The target is a periplasmic protein from Prevotella.

Target sequence: MKKIVLTMVALLSMNLAYAGSGIAAPADEAKVYDMSVNYRKLGMCLGLDYDQMDAVEMIHKRFCDDMMEAAAAEKDKQEELLQKAVLRDLRYMRAVLDQRQYRKYQQLLNVTLRNRGLIK

Starting nanobody, numbered sequentially along the chain: QVQLQESGGGLVQAGGSLRLSCATSTHTLKIALVAWFRQAPGKEREFVAVLLWSGDYADYANSVKNRFTISRDNAKNTVYLQMNSLKPEDTAVYYCAAFAKPPGSSDPRSRFNWGQGTQVTVSS

Modelled complex:
């Protein structure tokens, strides 16, 4: 995946209030798998119409569930489950997004995963 | 424009089977995926299954995996949900939904449309 720096999705999916107040971040490893986003902001970033927003929300909610299942799995299985979740998400997003929107979505996802330490 | 009509619901005993149908029609748009959702009384609508039109990839909610099968018949423009080994917790109104795109650079926008729903009741 080509990297283009856009951190908006990563910021929306993190609870920065704990980090910014001098409180130590929780040690909950499952939290980095939480891919929840503000769908209105994601839609504005990608330039989605309303029907695309509905489709993206449907697909992305499934992706969020897959990622939380990966978080709950045994440590030696988490990378495999994460990779499967990402590939499934991108397959469905490819179907509902145009080429420019899809490339931007891939970049946002890749940046999010790297910032969370889930991929290199 | 996308039009959807569900059928095939009804009353069935636990352990039984039903096949739901979703007749699809489009004008100038191409279907990209069709999904089934369900809503039980007092609960939020939940994902059941999705069929990606290109490549015939199917995915399922964990609660229905290995019991339900989504498929299509291109000649009839119909998507099916085969429901086997039904349980009382499968009781719900089942909705089909379709996402359709304009081919190339056509004027019509993408459409994500829902059917009216069909009731499935599973008695114990």
């Amino acid at each position: 995946m080509k990297k283009i720096v856009l951190t908006m999705v990563a910021l929306l999916s993190m609870n920065l209030a704990y980090a910014g107040s001098g409180i130590a971040a929780p040690a909950d490893e499952a939290k980095v798998y939480d891919m929840s986003v503000n769908y209105r902001k994601l839609g504005m970033c990608l330039g989605l119409d309303y029907d695309q927003m509905d489709a993206v929300e449907m697909i992305h909610k499934r992706f969020c569930d897959d990622m939380m299942e990966a978080a709950a799995a045994e440590k030696d299985k988490q990378e495999e489950l994460l990779q499967k979740a990402v590939l499934r998400d991108l397959r469905y997003m490819r179907a509902v997004l145009d080429q420019r929107q899809y490339r931007k979505y891939q970049q946002l996802l890749n940046v999010t995963l790297r910032n969370r330490g889930l991929i290199k | 424009q996308v039009q959807l009509q569900e059928s095939g619901g009804g009353l069935v005993q636990a352990g039984g089977s039903l096949r739901l149908s979703c007749a699809t029609s489009t004008h100038t748009l191409k279907i990209a995926l069709v999904a089934w959702f369900r809503q039980a009384p007092g609960k939020e609508r939940e994902f059941v299954a999705v069929l990606l039109w290109s490549g015939d990839y199917a995915d399922y909610a964990n609660s229905v995996k290995n019991r339900f099968t989504i498929s299509r018949d291109n000649a009839k423009n119909t998507v099916y949900l085969q429901m086997n080994s039904l349980k009382p917790e499968d009781t719900a109104v089942y909705y089909c939904a379709a996402f359709a795109k304009p081919p190339g650079s056509s004027d019509p926008r993408s459409r994500f449309n829902w059917g009216q729903g069909t009731q499935v009741t599973v008695s114990s």

The structures were computed rather than measured, so every effect on binding is a prediction.

Trial 1 combined A32->R in CDR1 with L52->E in CDR2, and predicted affinity fell sharply relative to the starting design. The binder's A32 had rested against target A95, and its L52 against target R91 and Y92. The variant could not be placed reliably on the target. Burying charge at two nonpolar contacts may have been costly, but neither mutation could be blamed individually.

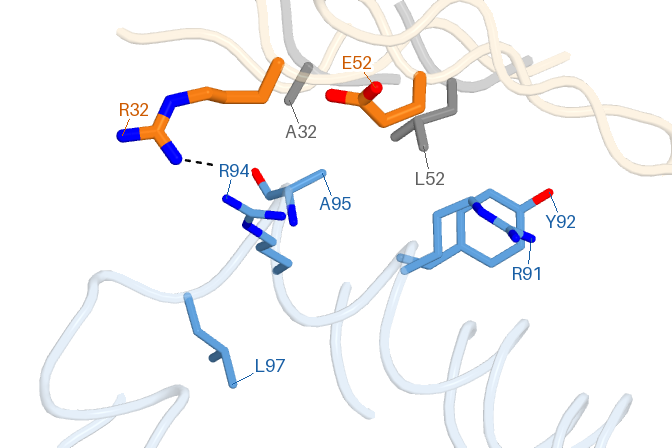
A32->R and L52->E near target R91, Y92 and A95, with old side chains in gray, new ones in orange and target residues in blue. These views use one predicted model apiece and draw its polar contacts as dashes; the text counts only contacts that most of the models share.

Trial 2 made K101->Y in CDR3, and the affinity prediction went far down. The lysine had hydrogen-bonded to the backbone of target A95, whereas tyrosine found no lasting contact. Binder F47 also lost its packing against target R62, and binder F112 its backbone hydrogen bond to target D51. A rigid ring was probably a poor substitute for a flexible chain ending in an amine.

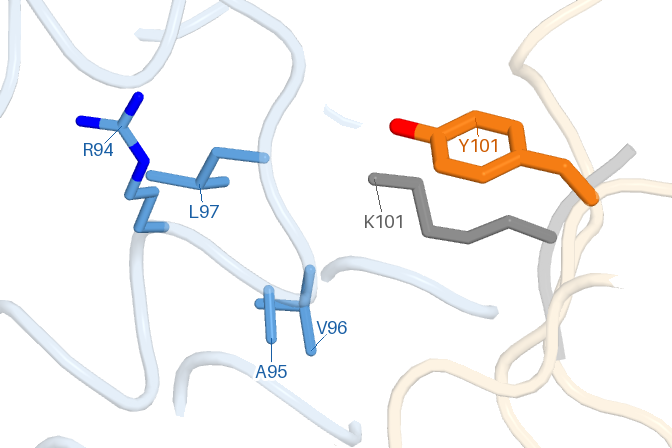
K101->Y beside target R94, A95, V96 and L97.

In trial 3, adding K101->L to the binder was expected to make binding much weaker. Leucine has no side-chain donor to continue the hydrogen bond to target A95, and no dependable binding arrangement emerged. Together with the tyrosine result, this suggested that lysine's reach or charge mattered here.

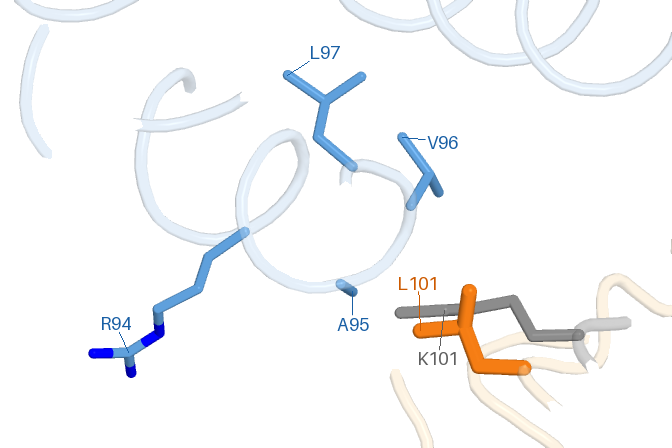
K101->L beside target R94, A95, V96 and L97.

Trial 4 tested F99->V in CDR3, which greatly weakened predicted affinity. The phenylalanine had spanned target Q52, A55 and V96, while valine reached only V96. The binder's A32 and L33 lost their contacts with target A95 and M58, respectively. New contacts, including a salt bridge from binder D59 to target R62, apparently could not make up for the smaller side chain.

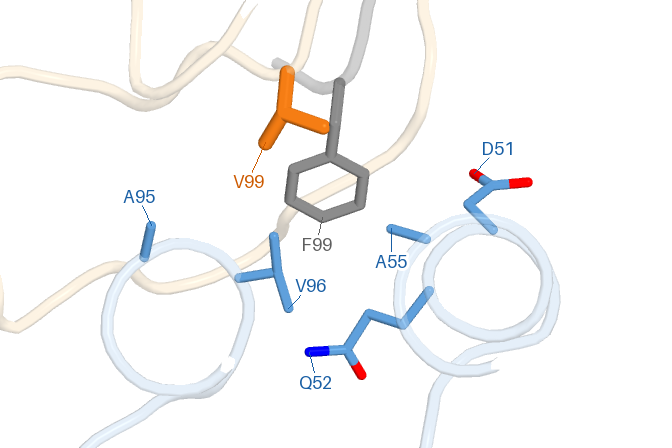
F99->V among target Q52, A55 and V96.

The trial 5 variant, with Y57->T in CDR2 and R111->K in CDR3, was predicted to bind more strongly than the running best. The tyrosine had lain against target R91. Threonine hydrogen-bonded to that arginine, packed against target Y92 and made a backbone hydrogen bond to it. Binder K111 settled against target D51, which the arginine had only grazed, and binder R109 gained a salt bridge to target D49. Either mutation could have supplied the gain, and both were carried forward.

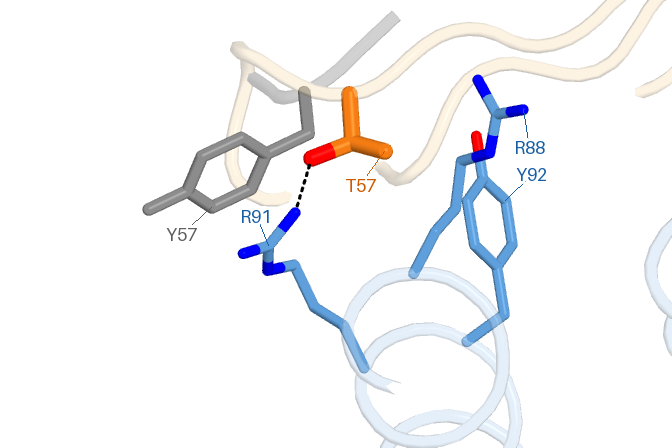
Y57->T beside target R88, R91 and Y92.

Carrying R109->E in CDR3, the trial 6 binder was modelled as binding far worse than the running best. The salt bridge to target D49 disappeared, and the glutamate had no stable partner. Reversing the charge probably introduced repulsion near target D49 and D51, which a new hydrogen bond from binder K101 to the backbone of target L97 did not offset.

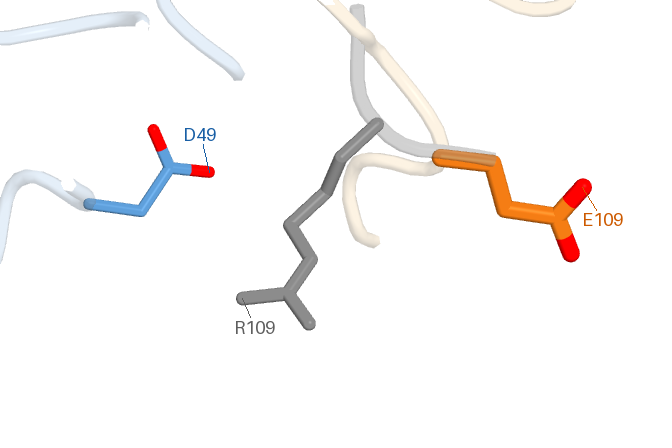
R109->E near target D49.

In trial 7, computed affinity dropped steeply following F99->N. The ring had covered target D51, Q52, A55 and V96, and asparagine replaced this with a hydrogen bond to the backbone of target A95. The binder shifted, with its L33 and F37 leaving target M58 and its F47 leaving target R62. As with valine, the results pointed to a need for a large nonpolar surface at position 99.

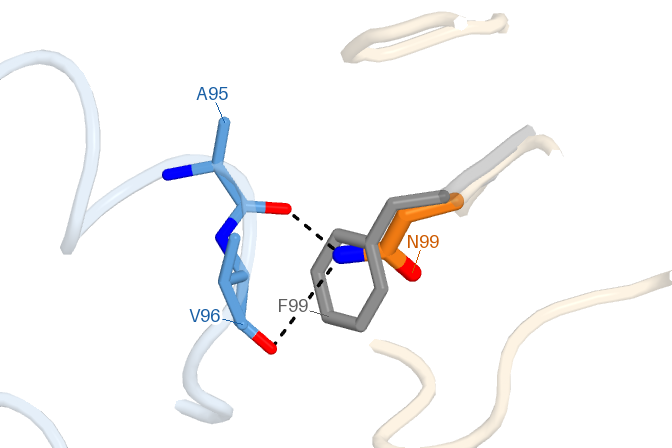
F99->N near target A95 and V96, with the old binder superimposed on the new pose.

Trial 8 made F99->Y, and the affinity prediction went down, though less than for valine or asparagine. Tyrosine kept the contacts with target D51, A55 and V96 but lost Q52. The ring seemed to preserve most of the fit, while the added hydroxyl may have been awkward to accommodate.

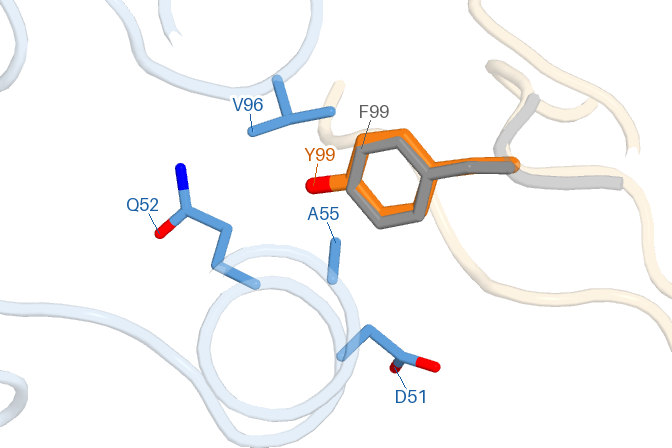
F99->Y among target D51, Q52, A55 and V96.

In trial 9, introducing L33->F in CDR1 was expected to leave binding about the same. Like leucine, phenylalanine touched target M58 and V96, and it also reached A55. The site appeared to tolerate a larger hydrophobic residue without rewarding it, and the running best kept its leucine.

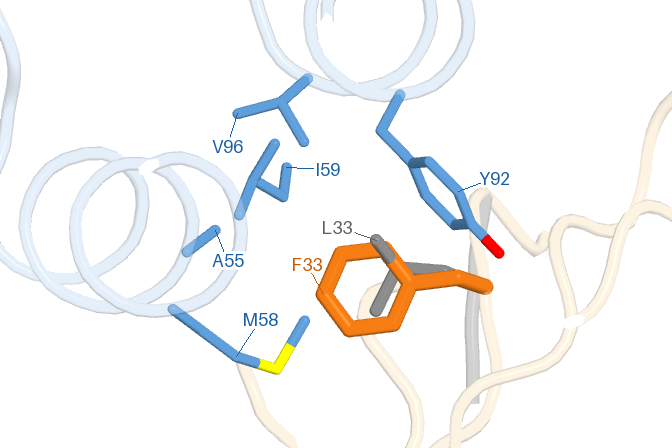
L33->F near target A55, M58 and V96.

Trial 10 tested L33->P, which severely reduced predicted affinity. Leucine had nestled against target M58 and V96, but with proline the complex could not be modelled with confidence. Proline is shorter, restricts the backbone and lacks an amide hydrogen, so it may have disturbed the end of CDR1 as well as the packing.

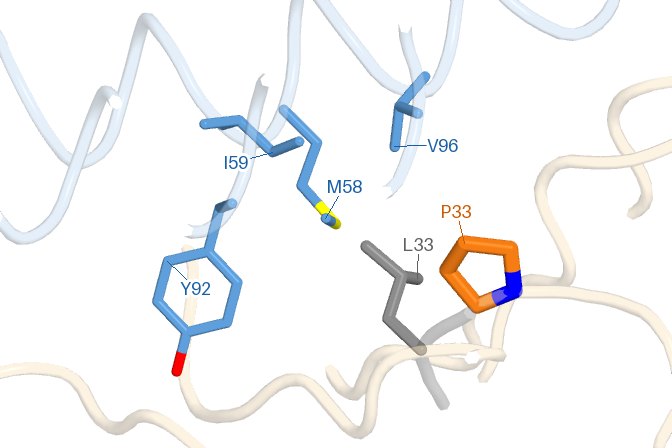
L33->P near target M58 and V96.

The T57->L variant of trial 11 was predicted to bind more tightly than the running best. Leucine gave up threonine's hydrogen bond to target R91, kept the backbone hydrogen bond to target Y92, and lay against R88, R91 and Y92 together. Binder A58 gained a backbone hydrogen bond to target R88. Arginine has a nonpolar stem, and covering two such stems and a tyrosine ring was probably worth more than the lost polar contact. The mutation was carried forward.

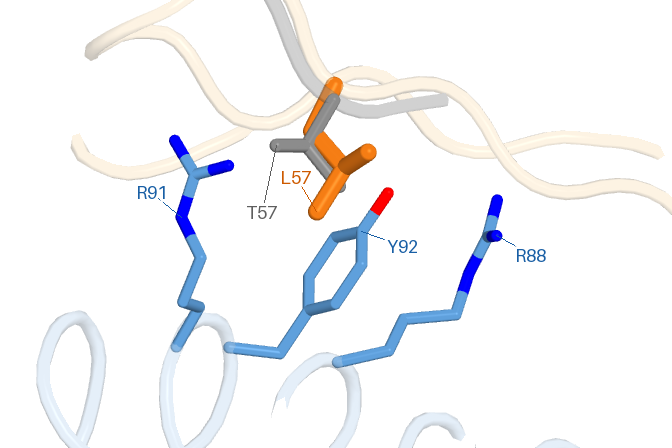
T57->L beside target R88, R91 and Y92.

With V50->H and L57->V in CDR2, the trial 12 binder was computed to bind much worse than the running best. Histidine retained valine's contacts with target M58 and Y92, but placed a larger, more polar group there. At binder position 57, valine only brushed target R91 and Y92, and the backbone hydrogen bonds from binder residues 57 and 58 were lost. Binder L33 and A35 also parted from target V96 and M58, respectively. Either mutation, or both, could have caused the decline.

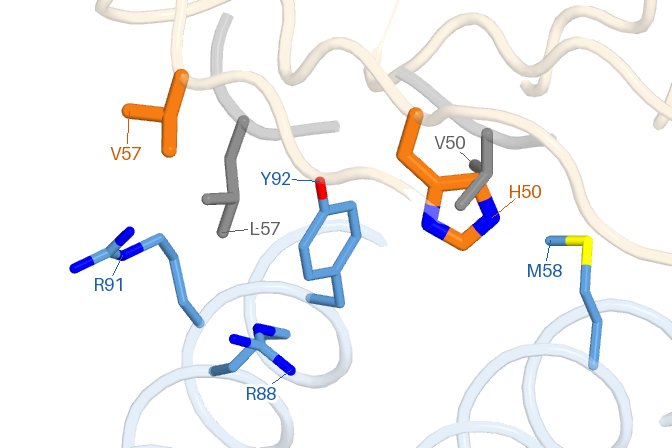
V50->H and L57->V near target M58, R88, R91 and Y92.

In trial 13, predicted affinity decreased greatly after L52->W. Leucine had sat against target R91 and Y92, whereas tryptophan touched M58, I59, R62 and Y92 in a shifted pose. Binder L33, F47 and V50 lost their contacts with target V96, R62 and Y92, respectively. The bulky ring seemed to gain its own contacts by displacing the rest of the interface.

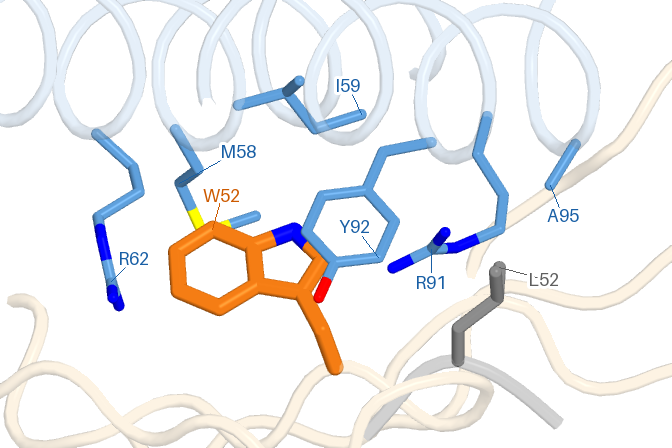
L52->W near target M58, I59, R62, R91 and Y92.

Trial 14 made R109->K, and the affinity prediction stayed roughly level. The arginine's salt bridge to target D49 gave way to a glancing contact. Set beside the glutamate result, this suggested that the charge near this acidic patch mattered more than that particular bridge. The running best kept its arginine.

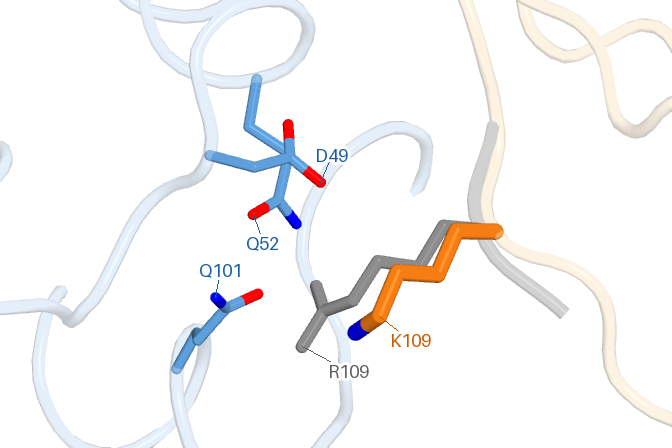
R109->K near target D49 and Q52.

In trial 15, adding A32->I was expected to make binding tighter. Isoleucine contacted target A95, as alanine had. Elsewhere, binder N62 gained a hydrogen bond to target R62, and binder L33 lost touch with target V96. A larger nonpolar side chain may have covered A95 more fully, though the contacts did not clearly explain the gain. The mutation was kept.

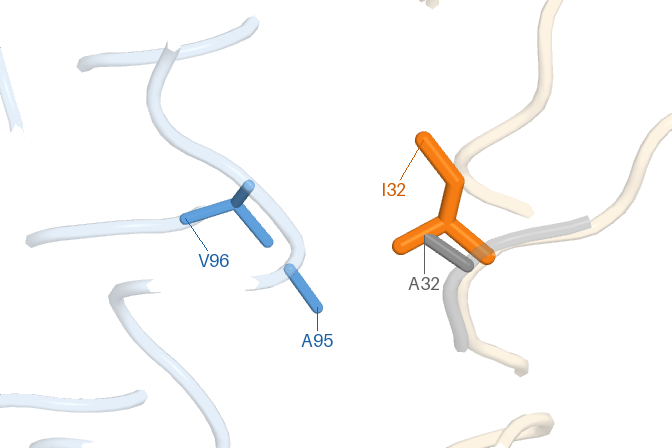
A32->I beside target A95 and V96.

The best design overall carried A32->I, Y57->L and R111->K. Its interface was modelled with confidence, and it was predicted to bind far better than the starting nanobody.

Final sequence: QVQLQESGGGLVQAGGSLRLSCATSTHTLKIILVAWFRQAPGKEREFVAVLLWSGDLADYANSVKNRFTISRDNAKNTVYLQMNSLKPEDTAVYYCAAFAKPPGSSDPRSKFNWGQGTQVTVSS

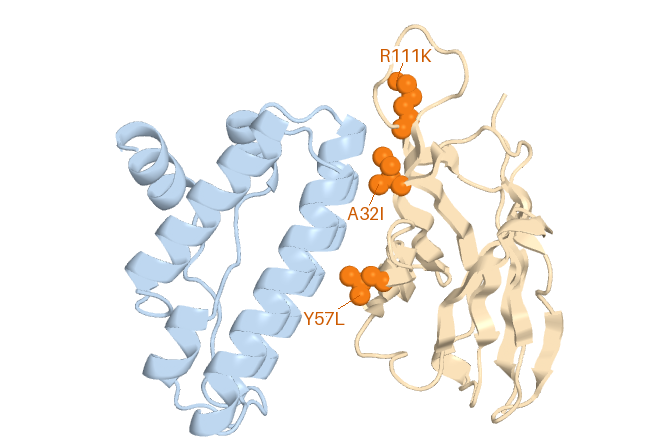
The whole final complex, with the target in pale blue, the binder in pale orange and the side chains that differ from the start as orange spheres.

The predictions favored well-fitted nonpolar side chains against this target's helices. Binder position 99 did best with phenylalanine, spanning target D51, Q52, A55 and V96. Leucine was favored at binder position 57, across target R88, R91 and Y92, and isoleucine at 32, against target A95. Target M58 was surrounded by binder L33, A35, F37, F47 and V50, with phenylalanine also acceptable at 33. Binder V50 and L52 supplied modestly sized hydrophobic contacts to target Y92.

Around this core, the predictions favored lysine at binder position 101, although it made no clear contact in the final model, and arginine or lysine at 109, near target D49. Binder D59 formed salt bridges to target R62 and R88, and binder F112 held target D51, D54 and A55, but neither position was varied.

The changes predicted to be most harmful were a small residue at binder position 99, proline at 33, tryptophan at 52, tyrosine or leucine at 101, and glutamate at 109. The pairs A32->R with L52->E and V50->H with L57->V were also strongly disfavored, although their members were never tested separately.